User: My starting design is a 76-residue minibinder against a helix-hairpin-helix domain-containing protein from Streptomyces.

Target: MPTPTAEELLASVSGLSPNQAQQIADHIDQCRDLLTAGTGMDTVQQHLKDQGVPIIRAILITTRLIGDHPSKLRAAREIVECSPARTPDTAPSRPKHPAP

Starting design: SRVEREIRRLRRNLRELERLMIALVAIAESPAGQGRGASPAEIRRARREYRRLARRFDRVWRKQERAYERLERLLA

In silico complex, binder last:
Amino acid sequence: MPTPTAEELLASVSGLSPNQAQQIADHIDQCRDLLTAGTGMDTVQQHLKDQGVPIIRAILITTRLIGDHPSKLRAAREIVECSPARTPDTAPSRPKHPAP
Amino acid sequence: SRVEREIRRLRRNLRELERLMIALVAIAESPAGQGRGASPAEIRRARREYRRLARRFDRVWRKQERAYERLERLLA
């Protein structure tokens, strides 16, 4: 049974598959659990990196982890792109922007 | 008021950016976007659509940045 988050994602865009929507919803839940446990946002971004989540999906997930306000996408982008998990001084290389 | 108009503009643009991001994820992760199990024609169509949506995302992103700047000036 799809979660409310997965249903919302499917309603937003007709091109998203149910499997993609559920996977994104699961990542959001996992990341919320990590934050509730007090691990911090850096741990969340490392978790997403370790799971092979590309930067664009990580930004989408992060927008769902932070408060709803007009600048949340800008904040989410900064969180993901500047995280230790994805910067050159803490990793051998950053994942590239997704391409077709 | 000017502040209220800017906040409404920021929220509208944010919704459009979120929709575009979901669409970009959907294409990037599709068989055609991954170059797996799809014909050359399907791959070319996916690349064109991805580029089209990415350009629209960039345009709306720039509008969002300008709206933030205007709001900051109004609240100064």

How does it sit on the target?

Model: All structures and outcomes here are computed, with no experimental measurement behind them. The binder lays two helices against the target. On the first, M21, I22, L24 and V25 cover a hydrophobic patch that includes target I56, I59 and L60, while L14 and L17 meet target L73. Binder E18 and E29 form salt bridges with target K72 and R57, respectively. On the second, W61 rests against target L73, R74 and R77, E65 pairs with target R74, and Q64 and Y68 reach the target loop around P70. This design is the first reference, the running best against which each step is judged.

User: With M21I+Y50L, does the binder become less sticky toward the target?

Model: No, it is predicted to be about equally sticky. I21 keeps methionine's contacts with target I56, L60 and L73 but misses I59, and binder L24 leaves target I56. On the second helix, L50 gives up tyrosine's contact with target P100. These losses appear tolerable, and the reference stays.

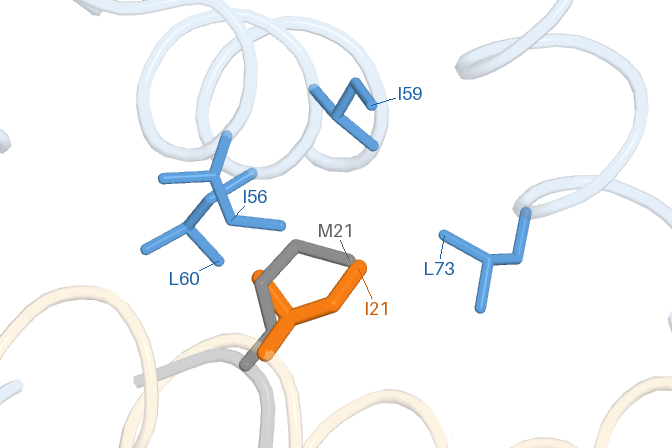
M21I beside target I56, I59, L60 and L73, with the old side chain gray, the new one orange and target residues blue. Each close-up shows one of several predicted models, with close polar atoms joined by dashes; a bond that most other predictions lack is treated as absent in the text.

User: If L17F were the only difference from the reference, would binding remain the same?

Model: No, it is predicted to decrease. Leucine sits against target L73, whereas the phenylalanine variant has no reliable placement. The ring may be too bulky there.

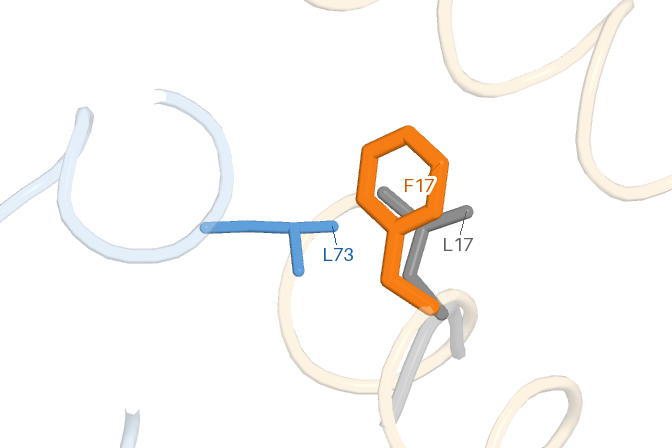
L17F beside target L73.

User: Does M21H+Y50S tend to improve or spoil binding?

Model: It tends to spoil predicted binding, and the model cannot place this variant with confidence. Polar histidine may suit the hydrophobic patch less well than methionine, but serine also replaces the tyrosine touching target P100, so neither substitution can be singled out.

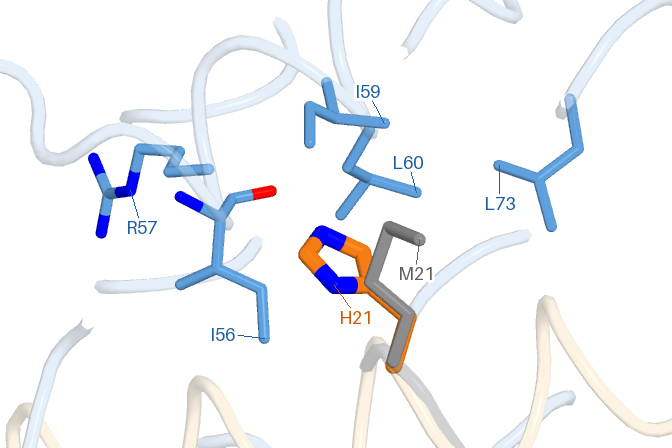
M21H, laid onto the earlier design's pose, with target I56, R57, I59, L60 and L73.

User: Does A46Y make the binder less sticky?

Model: No, it is modelled as about equally sticky. Neither side chain at this second-helix position touches the target consistently, though binder I22 loses target L9. The substitution is not kept.

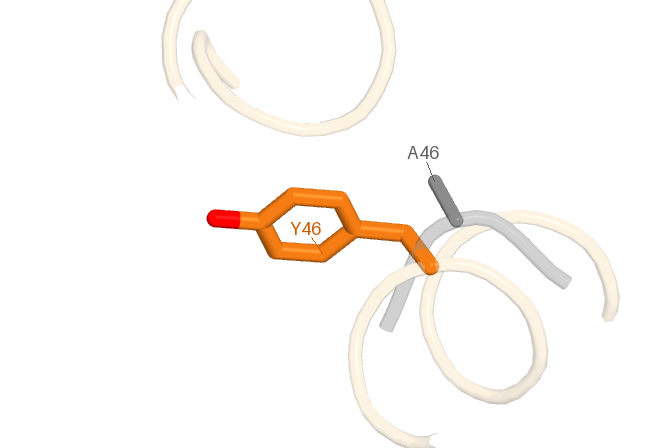
A46Y, with no target residue near enough to draw.

User: With R19F alone, would binding stay the same?

Model: No, it is expected to decrease. R19, on the first helix, only grazes target S12 and V13, and the variant's position is uncertain, so the contacts do not explain the drop.

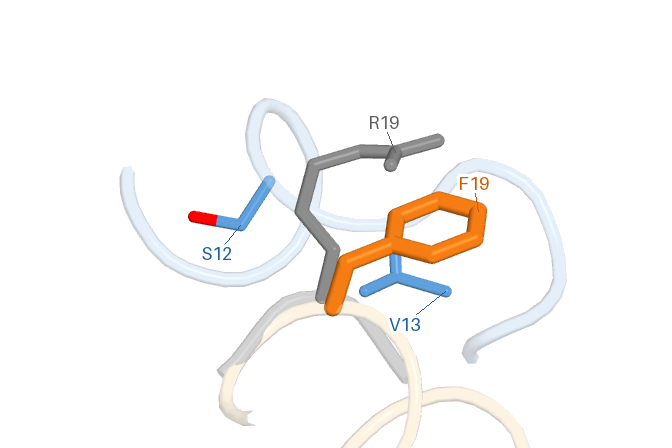
R19F near target S12 and V13.

User: Does R19K+Y68F improve or spoil binding?

Model: It seems to do neither in the predictions. Lysine keeps arginine's charge and its light touch on target S12 and V13. F68, lacking tyrosine's hydroxyl, loses the hydrogen bonds to the backbone of target P70 and S71, and its packing shrinks from target P70, S71 and R74 to S71 alone. Those bonds look dispensable, and the reference is unchanged.

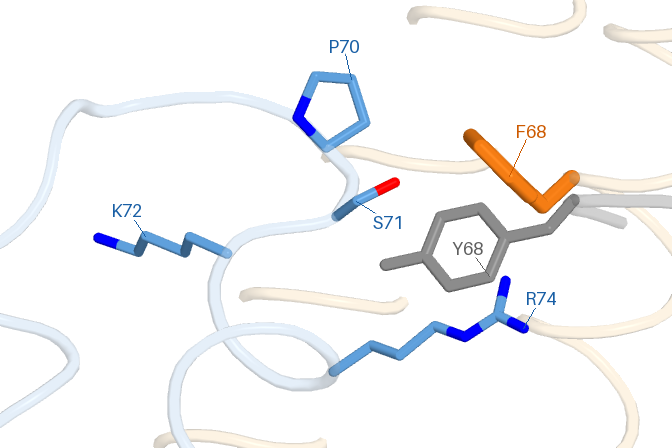
Y68F with target P70, S71, K72 and R74.

User: Is the E29D variant less sticky?

Model: Yes, it is predicted to be far less sticky. Glutamate reaches target R57 from the end of the first helix, but with aspartate no dependable complex emerges. The charge is the same, which suggests that the shorter reach is the problem.

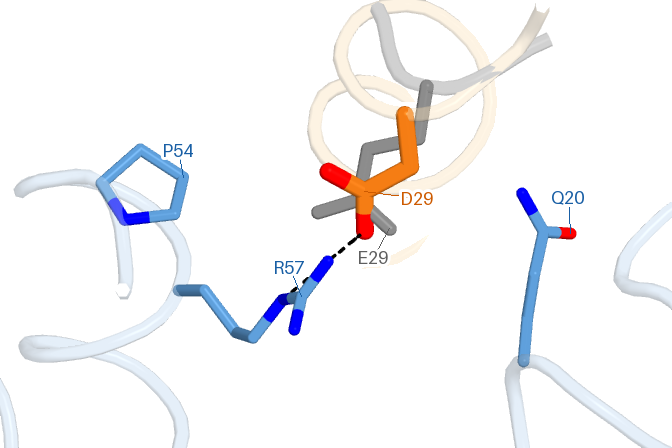
E29D with target Q20, P54 and R57.

User: If L14F+G33P were the only difference, would binding remain the same?

Model: Yes, computed binding is about the same. F14 lies against target K72 and L73 as leucine does, and binder loop position 33 makes no lasting contact either way. Binder E18 switches its salt bridge from target K72 to R64. Neither substitution is carried forward.

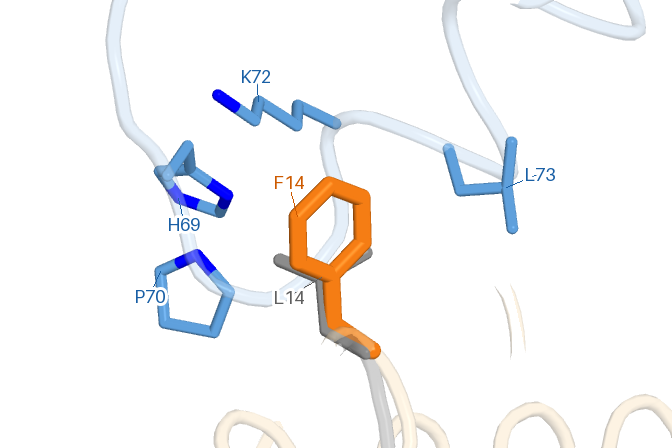
L14F with target H69, P70, K72 and L73.

User: With M21L, does the binder become less sticky?

Model: No, it is predicted to become far stickier, and this variant is the new reference. Leucine keeps target I56, I59 and L60 while dropping L73. Elsewhere, binder R19 gains a hydrogen bond to the backbone of target S12, and binder L24 loses target I56. Leucine is less flexible than methionine and branches farther from the backbone than isoleucine, so it may fit this patch better, though the contacts alone do not explain so large a gain.

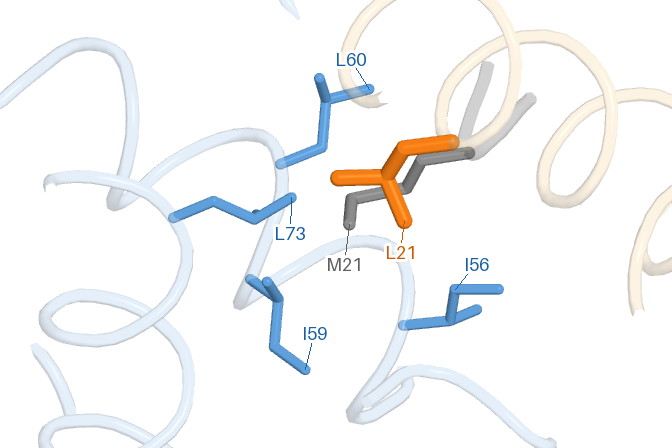
M21L with target I56, I59, L60 and L73.

User: Would binding hold steady with I22Y added to this reference?

Model: No, it is predicted to fall sharply. Isoleucine nestles among target L9, V13, L16 and L60. Tyrosine loses target L9 but hydrogen-bonds to target R64. Binder V25 gains target L60, while binder R19 loses its bond to target S12. A large ring with a polar tip probably fits this aliphatic cluster poorly.

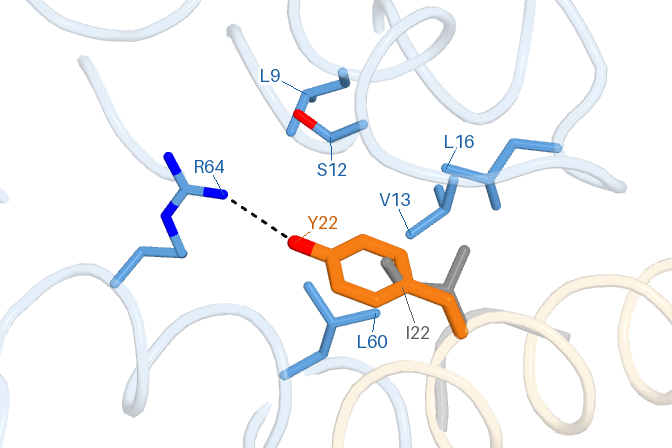
I22Y with target L9, S12, V13, L16, L60 and R64.

User: Does E65N tend to improve or spoil binding?

Model: It tends to spoil modelled binding. The salt bridge with target R74 becomes a hydrogen bond from a shorter, neutral side chain. That loss of charge or reach apparently outweighs a new contact between binder R47 and target P100.

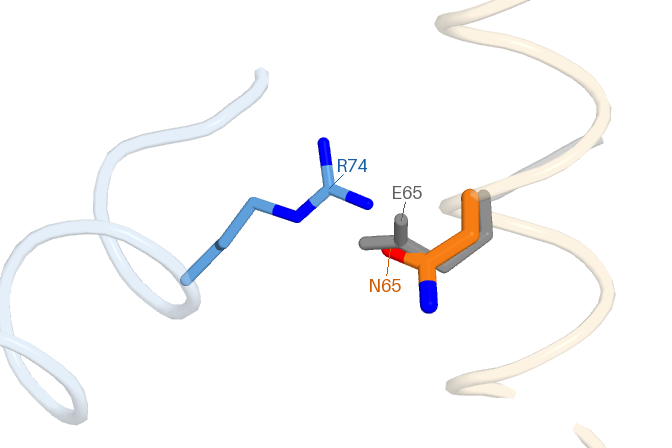
E65N beside target R74.

User: Does Y68N leave the binder less sticky?

Model: No, it is predicted to be about as sticky, and it is not kept. In this reference, tyrosine only brushes target H69 and S71. Asparagine hydrogen-bonds to target S71, while binder R19 loses its bond to target S12. A ring seems optional here.

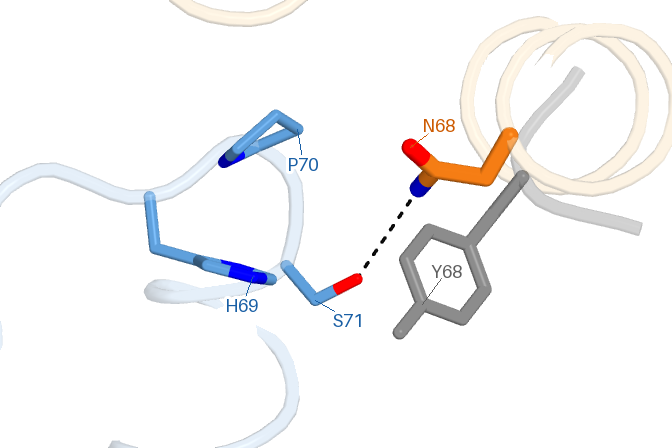
Y68N with target H69, P70 and S71.

User: With L17Y+E29L as the only difference, would binding remain the same?

Model: No, a large decrease is predicted. In the reference, L17 touches target L73, and E29 both pairs with target R57 and hydrogen-bonds to target Q20. The variant gives no trustworthy arrangement to compare. A ring at 17 may again be too bulky, and leucine cannot make glutamate's polar contacts, but the two effects cannot be separated.

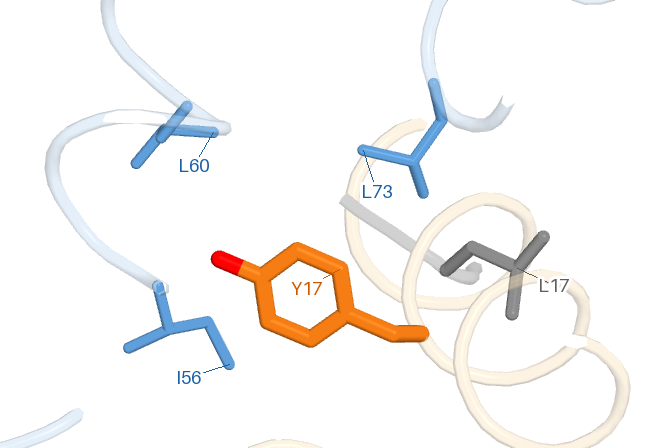
L17Y with target I56, L60 and L73.

User: Does E29D improve or spoil binding now that L21 is present?

Model: It again spoils predicted binding badly. Aspartate keeps the salt bridge with target R57 but loses the bond to target Q20. Binder R19 and I22 lose target S12 and L9, respectively, while binder L24 and V25 gain target I56 and R57. The salt bridge alone seems insufficient, and making it with a shorter side chain may shift the helix.

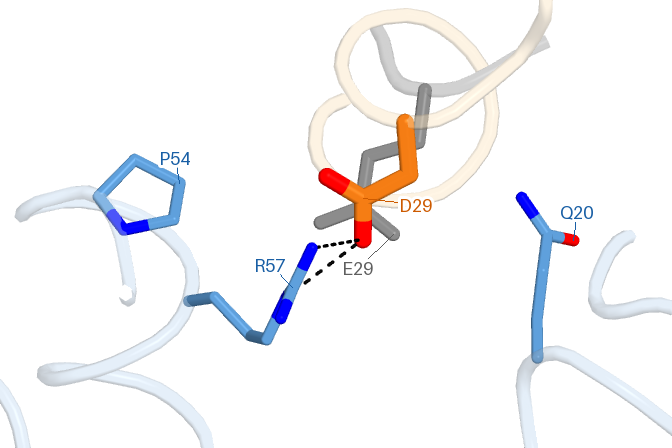
E29D alongside target Q20, P54 and R57.

User: With E29W, does the binder become less sticky?

Model: No, it is predicted to become stickier, and W29 joins L21 in the reference. Tryptophan trades the salt bridge and hydrogen bond for packing against target Q20, Q23, I24 and R57. Binder V25 also gains target R57, while binder R19 loses its bond to target S12. Glutamine and arginine have nonpolar stretches that a broad ring can cover, so reach and coverage plausibly matter more than charge here.

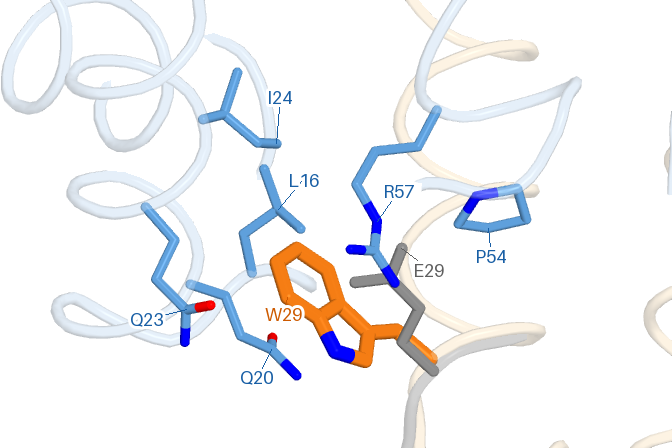
E29W with target L16, Q20, Q23, I24, P54 and R57.

User: If R11W+Y68F were the only difference, would binding remain the same?

Model: No, it is expected to increase, and both substitutions are kept. On the first helix, R11 pairs with target D68 and touches target P70, whereas tryptophan lies along target D68, H69 and P70. F68 adds target P70 to tyrosine's contact with target S71. Fuller coverage of this loop may outweigh a new close approach between two negative charges, binder E18 and target D68. Neither substitution is tested alone, so the credit belongs to the pair.

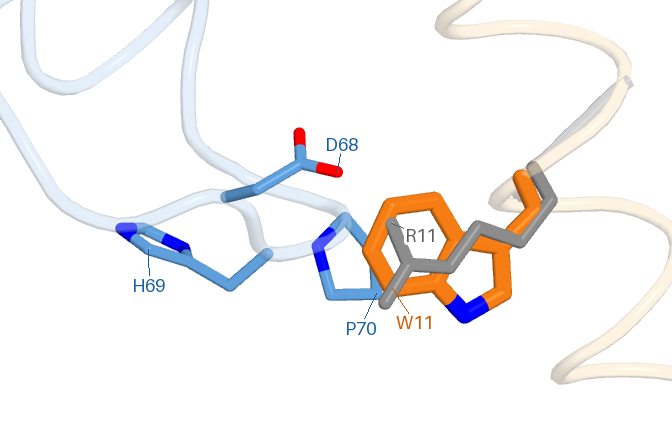
R11W with target D68, H69 and P70.

User: Which design is best overall?

Model: The one carrying R11W+M21L+E29W+Y68F, which has a confidently modelled interface and is predicted to bind far better than the start.

Final design: SRVEREIRRLWRNLRELERLLIALVAIAWSPAGQGRGASPAEIRRARREYRRLARRFDRVWRKQERAFERLERLLA

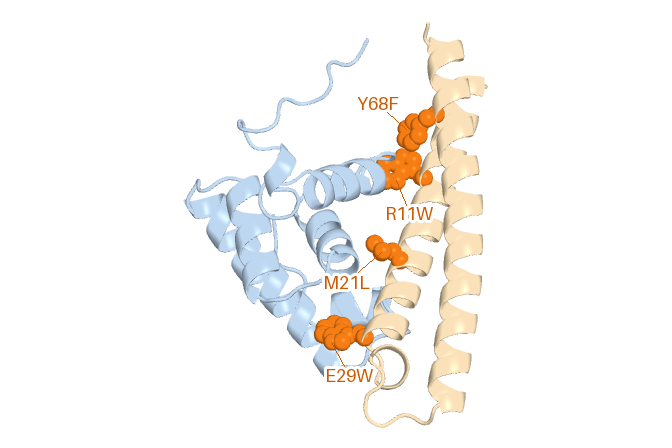
The final complex, with the target pale blue, the binder pale orange and side chains that differ from the start as orange spheres.

User: What does this target want from a binder?

Model: The predictions favor an aliphatic center: leucine at binder 21 against target I56, I59 and L60, isoleucine at 22 against target V13, L16 and L60, and leucine at 17 against target L73. At one end, they favor tryptophan at binder 29 across target Q20, Q23, I24 and R57. At the other, they favor binder W11 and F68 together around target P70, with glutamate at binder 65 for target R74. Binder V25, W61 and Q64 also line the interface, but are never varied.

They argue against aromatic rings at binder 17 and 22, phenylalanine at 19, aspartate at 29, asparagine at 65 and, less certainly, histidine at 21. The substitutions tried at binder 14, 33 and 46 make little predicted difference.